# Side-chain swaps in a minibinder against the IMPG2 SEA domain

The target was the SEA domain of mouse interphotoreceptor matrix proteoglycan 2 (IMPG2).

Target sequence: AEQIAEFSIQLLGKRYSEELRDPSSALYRLLVEEFISEVEKAFTGLPGYKGIRVLEFRAPEENDSGIDVHYAVTFNGEAISNTTWDLISLHSNKVENHGLVEMDDKPTAVYTISN

Starting binder sequence: MSKETKEERKRRYKILFEVIKKTLKEQEGLSKEERLRLADKKRKELEKRGITAEDVVDFVKFLIANPLKDGLIGMQMFVIGLTLIELFEEAERQ

This is the structural model for those sequences.
């Protein structure tokens, strides 16, 4: 079964622009390619890793420079131990704390947004 | 053990931080297969230094609670930690 974990990371040194709301823009597509290239380096060696997808770019909440990136990583649940999945779940989703998506015997997704 | 000292925990965390940071540097440019072999070599080194799988789990929880300023490096170290845990558990099955 596939399992999905969502993460957030702040890219410093880049300025958010409204073009990043439009997935068809050149700026959006270039940033996605750069981001995936960097993050996939971390996940490529992890057993069970299947892929990564950018969900959206957001302006940072404080009016500081930077870009908040919300992304999802897909895993083969049969290849990951329960211990590892628990740690992924612990790290991956702060959004579940306010609108909880239960992880039962047949989870649809794990929602985590880092603060 | 339930009576471990803060000093013993700091020593283990220092070892893990150093080994994982070295792994991050050494894995640059390596294929998936080569990265797994490197991580397994590091797992064996950690075992010889008395580090258990539970110690790695505790360290990963510490990283989650104490994020590095460089979020990308922090995520990379988190993932290396997870890989080590998987390798420790695989080794126990043999």
């Amino acid at each position: 079964a596939e399992q999905i974990a969502e993460f957030s990371i702040q890219l410093l040194g880049k300025r958010y622009s409204e073009e990043l709301r439009d997935p068809s823009s050149a700026l959006y597509r270039l940033l996605v390619e750069e981001f995936i290239s960097e993050v996939e380096k971390a996940f490529t060696g992890l057993p069970g890793y299947k892929g990564i997808r950018v969900l959206e770019f957001r302006a940072p909440e404080e009016n500081d420079s930077g870009i908040d990136v919300h992304y999802a990583v897909t895993f083969n649940g049969e290849a990951i131990s329960n211990t590892t999945w628990d740690l992924i779940s612990l790290h991956s989703n702060k959004v579940e704390n306010h609108g909880l998506v239960e992880m039962d015997d047949k989870p649809t997704a794990v929602y985590t947004i880092s603060n | 053990m339930s009576k471990e000292t803060k000093e013993e925990r700091k020593r283990r965390y220092k070892i893990l931080f150093e080994v994982i940071k070295k792994t991050l540097k050494e894995q640059e440019g390596l294929s998936k297969e080569e990265r797994l072999r490197l991580a397994d070599k590091k797992r064996k080194e950690l075992e010889k230094r008395g580090i258990t799988a539970e110690d790695v789990v505790d360290f990963v929880k510490f990283l989650i609670a104490n994020p590095l300023k460089d979020g990308l490096i922090g995520m990379q170290m988190f993932v290396i930690g997870l890989t080590l845990i998987e390798l420790f558990e695989e080794a126990e099955r043999q």

All structures and outcomes described here were computed, and none was measured experimentally.

## Trial 1: L72V

L72V left predicted binding about the same, and the parent sequence was retained. On binder helix 4, Leu72 had rested against target Ile9 and Glu38, whereas the shorter valine kept only Ile9. The extra reach seemed to matter little.

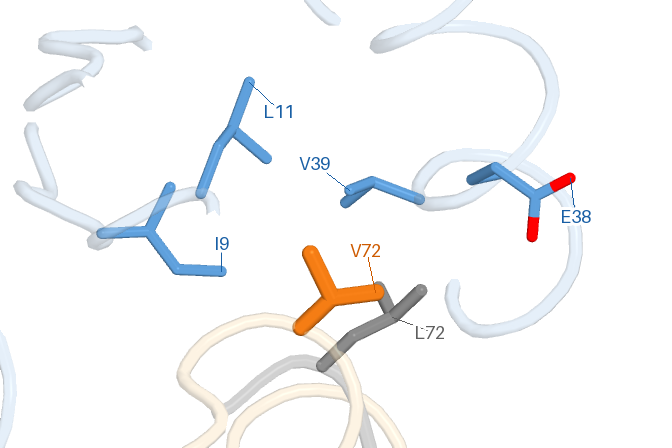
L72V with the old side chain in gray, the new one in orange, and target Ile9, Leu11, Glu38 and Val39 in blue. These views use one predicted model apiece and draw its polar contacts as dashes; the text goes by what most predictions agree on, which may be fewer bonds.

## Trial 2: I64S

I64S was predicted to diminish binding and was dropped. Ile64, on binder helix 3, had covered target Leu90 and His91. Serine hydrogen-bonded to His91 and touched target Lys94, but lost Leu90, and the binder shifted. The polar contact apparently could not replace the hydrophobic cover.

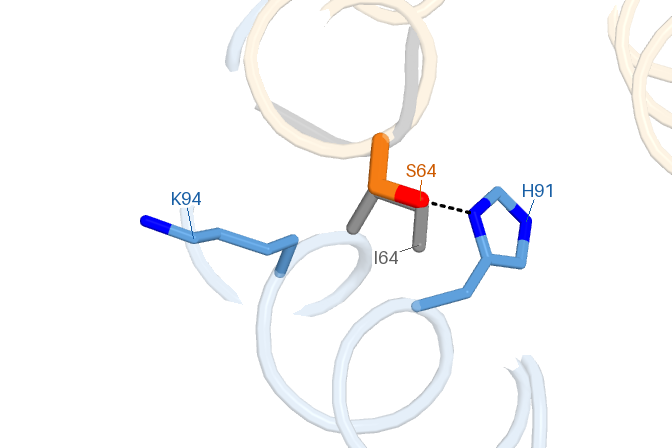
I64S beside target His91 and Lys94, with the old binder overlaid on the new pose.

## Trial 3: K32H

K32H made no appreciable difference to predicted binding and was not kept. Lysine and histidine both leaned on target Thr44 from binder helix 2, suggesting that this contact did not require lysine.

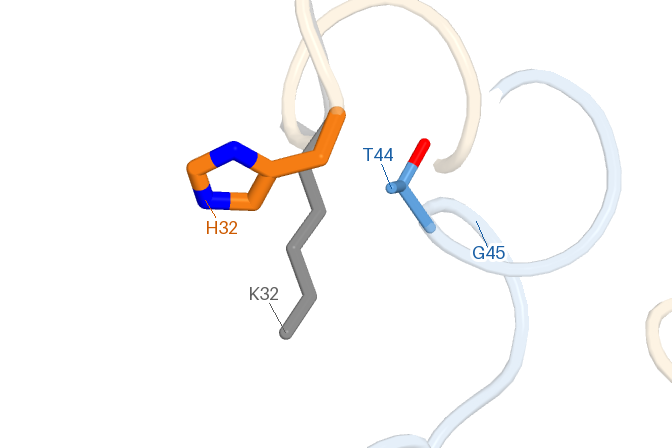
K32H near target Thr44 and Gly45.

## Trial 4: V79I

V79I was predicted to boost binding slightly and entered the parent sequence. On binder helix 4, valine had met target Ala42, Phe43 and Leu46, while isoleucine met only the first two. An extra methylene could suit this nonpolar patch, but the contacts did not explain the gain.

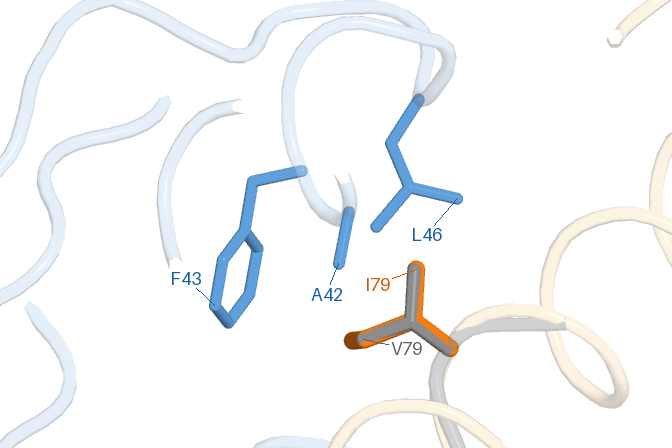
V79I among target Ala42, Phe43 and Leu46, with the old binder overlaid on the new pose.

## Trial 5: D70W

With D70W, predicted binding diminished sharply, and the swap was discarded. Asp70, in a binder loop, had only grazed target Tyr111. Tryptophan lay against target Ile113 and formed a backbone-to-backbone hydrogen bond with Thr112. Meanwhile, binder Met75 lost target Phe7 and His91, and binder Val57 traded target Leu87 for Thr83. Accommodating the bulky ring may have disturbed more valuable packing.

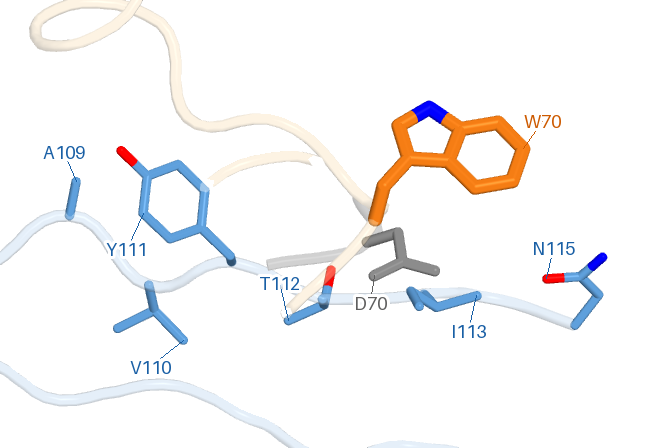
D70W alongside target Ala109 through Ile113 and Asn115.

## Trial 6: F17L

F17L had little effect on predicted binding, so the parent sequence stood. Neither side chain, on binder helix 1, held a lasting contact with the target. The binder shifted, bringing other helix 1 residues against target Ile113 and Asn115 while its Arg35 and Glu89 each lost a hydrogen bond. These changes may have offset one another.

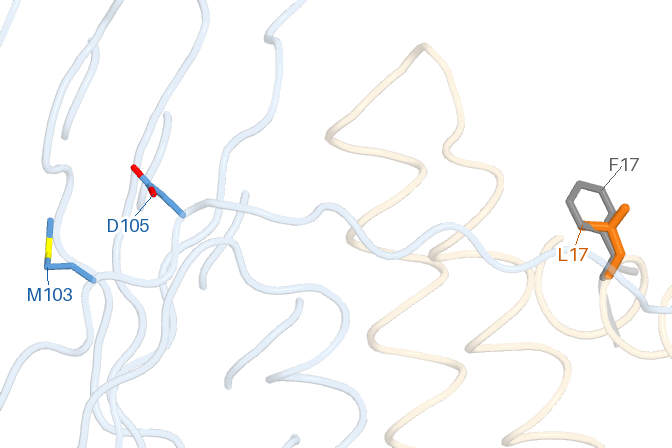
F17L with target Met103 and Asp105.

## Trial 7: K32L+A65M

Under K32L+A65M, predicted binding stayed roughly level, and neither swap was kept. Binder Leu32 only skimmed target Thr44, where lysine had rested, and Gly45. On binder helix 3, Ala65 had lacked a steady partner, and methionine merely brushed target Lys94. The binder moved without either new side chain taking hold.

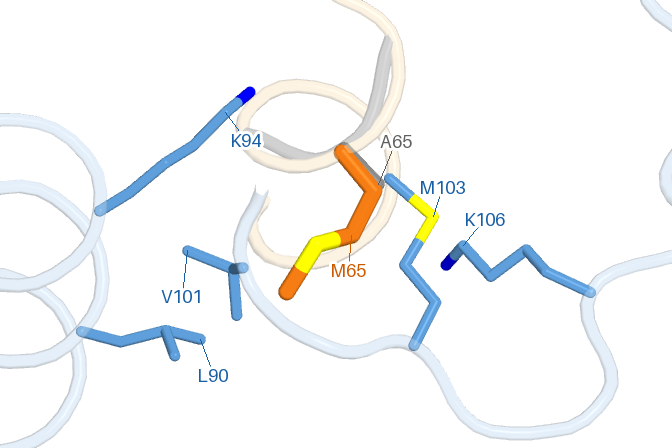
A65M with target Leu90, Lys94, Val101, Met103 and Lys106, the old binder overlaid on the new pose.

## Trial 8: G71P

G71P gave a slight predicted boost to binding and was carried forward. Early in binder helix 4, glycine had made glancing contact with target Ile9 and Gln10; proline sat against Ile9 and Tyr111. Its ring adds nonpolar surface and restricts the backbone, either of which may have helped. Nearby, binder Met75 exchanged target Phe7 and His91 for Val39, and binder Phe78 lost target Ile88.

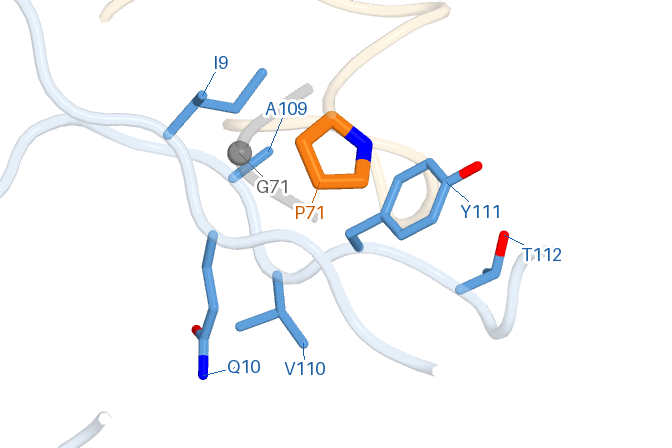
G71P near target Ile9, Gln10 and Ala109 through Thr112.

## Trial 9: L68P+T83I

L68P+T83I was predicted to boost binding, and both swaps joined the parent sequence. In the binder loop, Leu68 had grazed target Val110, and proline made no persistent contact. On binder helix 4, Thr83 had scarcely reached target Leu46, whereas isoleucine settled against Gly45 and Leu46. Better hydrophobic coverage was a plausible cause, although neither swap was tested alone.

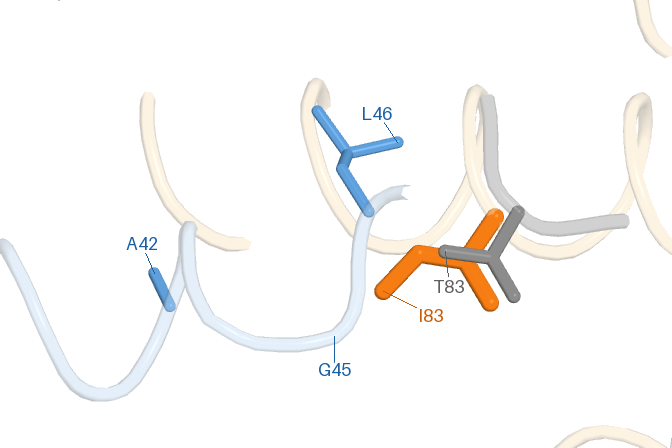
T83I beside target Ala42, Gly45 and Leu46.

## Trial 10: F78Y

F78Y diminished predicted binding and was set aside. On binder helix 4, tyrosine preserved phenylalanine's contact with target His91 and added a hydrogen bond to the backbone of target Leu87. However, binder Leu72 and Met75 lost target Ile9, and binder Pro71 left target Leu12 for Tyr111 and Thr112. Fitting in the hydroxyl may have cost more than its bond returned.

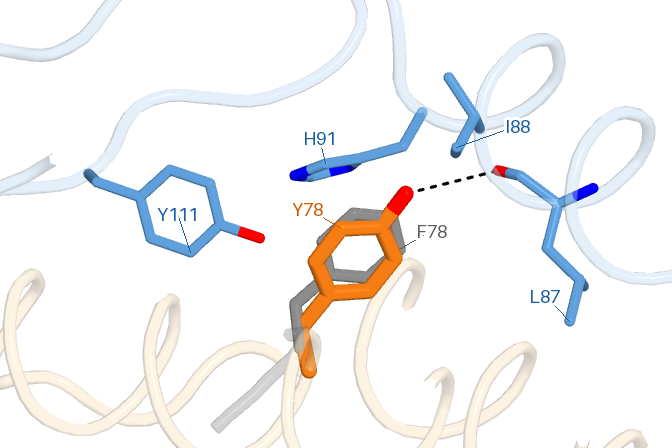
F78Y among target Leu87, Ile88, His91 and Tyr111.

## Trial 11: M77L

M77L was predicted to leave binding essentially unchanged and was not adopted. Although on binder helix 4, neither residue engaged the target steadily. Contacts gained with target Asn115 came alongside losses elsewhere.

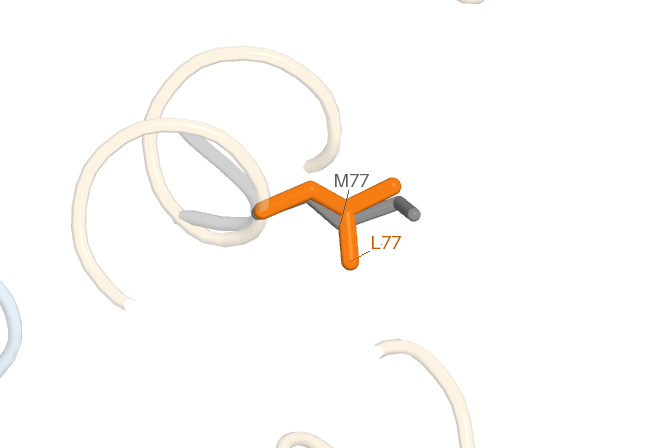
M77L, with no target residue close enough to be drawn.

## Trial 12: I79V

Predicted binding hardly moved with I79V, so the parent sequence kept isoleucine. Binder Val79 retained target Ala42 and Phe43 but lost Leu46, which Ile79 by now reached, while binder Phe78 gained target Leu87. Isoleucine's earlier advantage thus appeared marginal or dependent on its neighbors.

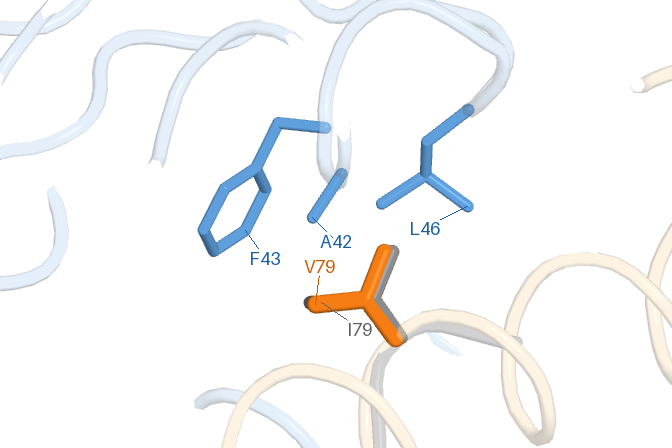
I79V facing target Ala42, Phe43 and Leu46.

## Trial 13: P71M+F78S

P71M+F78S was predicted to diminish binding greatly, and both swaps were rejected. Binder Pro71 had contacted target Ile9, Gln10 and Leu12; methionine kept Ile9 but otherwise lay along Tyr111 through Ile113. Binder Ser78 hardly reached target His91, which phenylalanine had covered, and binder Leu82 lost target Ile88. Losing the aromatic ring, proline's rigidity or both could have been responsible.

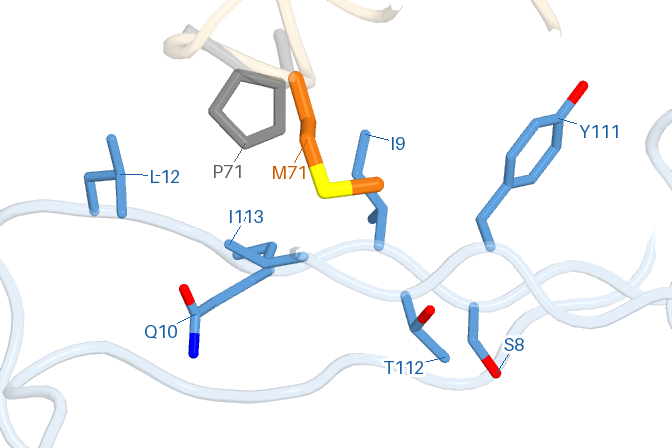
P71M with target Ile9, Gln10, Leu12 and Tyr111 through Ile113.

## Trial 14: K61Y

K61Y came out about even in predicted binding and was not retained. On binder helix 3, lysine had touched target Leu87, and tyrosine added Leu90 and Tyr111. Losses elsewhere, including the hydrogen bond from binder Glu89 to target Thr83, may have cancelled any benefit.

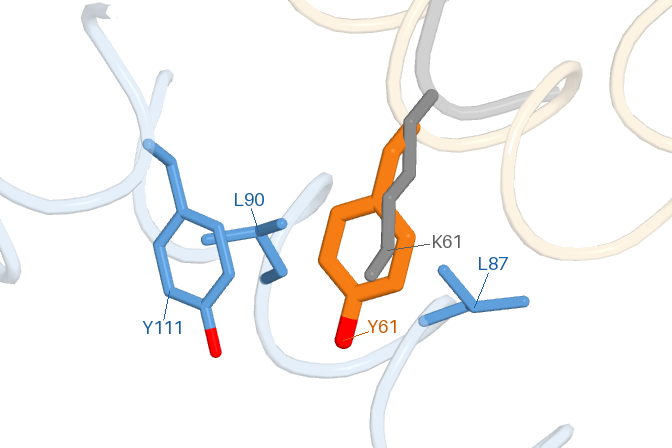
K61Y near target Leu87, Leu90 and Tyr111.

## The resulting design

The best design carried V79I+G71P+L68P+T83I, which together were predicted to boost binding greatly over the start.

Final binder sequence: MSKETKEERKRRYKILFEVIKKTLKEQEGLSKEERLRLADKKRKELEKRGITAEDVVDFVKFLIANPPKDPLIGMQMFIIGLILIELFEEAERQ

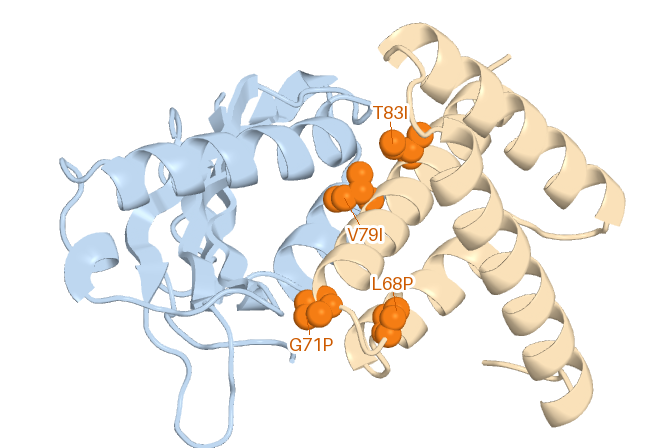
The final complex, with the target in pale blue, the binder in pale orange and side chains that differ from the start as orange spheres.

## What this target wants from a binder

The predictions favored a hydrophobic face on binder helix 4. Its Pro71, Leu72 and Met75 gathered around target Ile9, and its Phe78 covered target His91. Binder Ile79, Leu82 and Ile83 supplied branched nonpolar side chains around target Leu46, with valine about as suitable at position 79.

Binder helix 3 extended this surface, placing Val57, Val60 and Lys61 against target Leu87, and hydrophobic Ile64 against target Leu90 and His91. Hydrogen bonds ran from binder Glu86 to target Ser81 and Thr84, from binder Glu89 to target Ser81 and Thr83, and from binder Arg35 to the backbone of target Lys41, though these binder residues were never varied.

The predictions argued against serine at binder position 64, tryptophan at 70, tyrosine at 78, and methionine at 71 paired with serine at 78. Each brought a new hydrogen bond yet diminished predicted binding, suggesting that polar contacts were not worth gaining at the expense of existing nonpolar packing.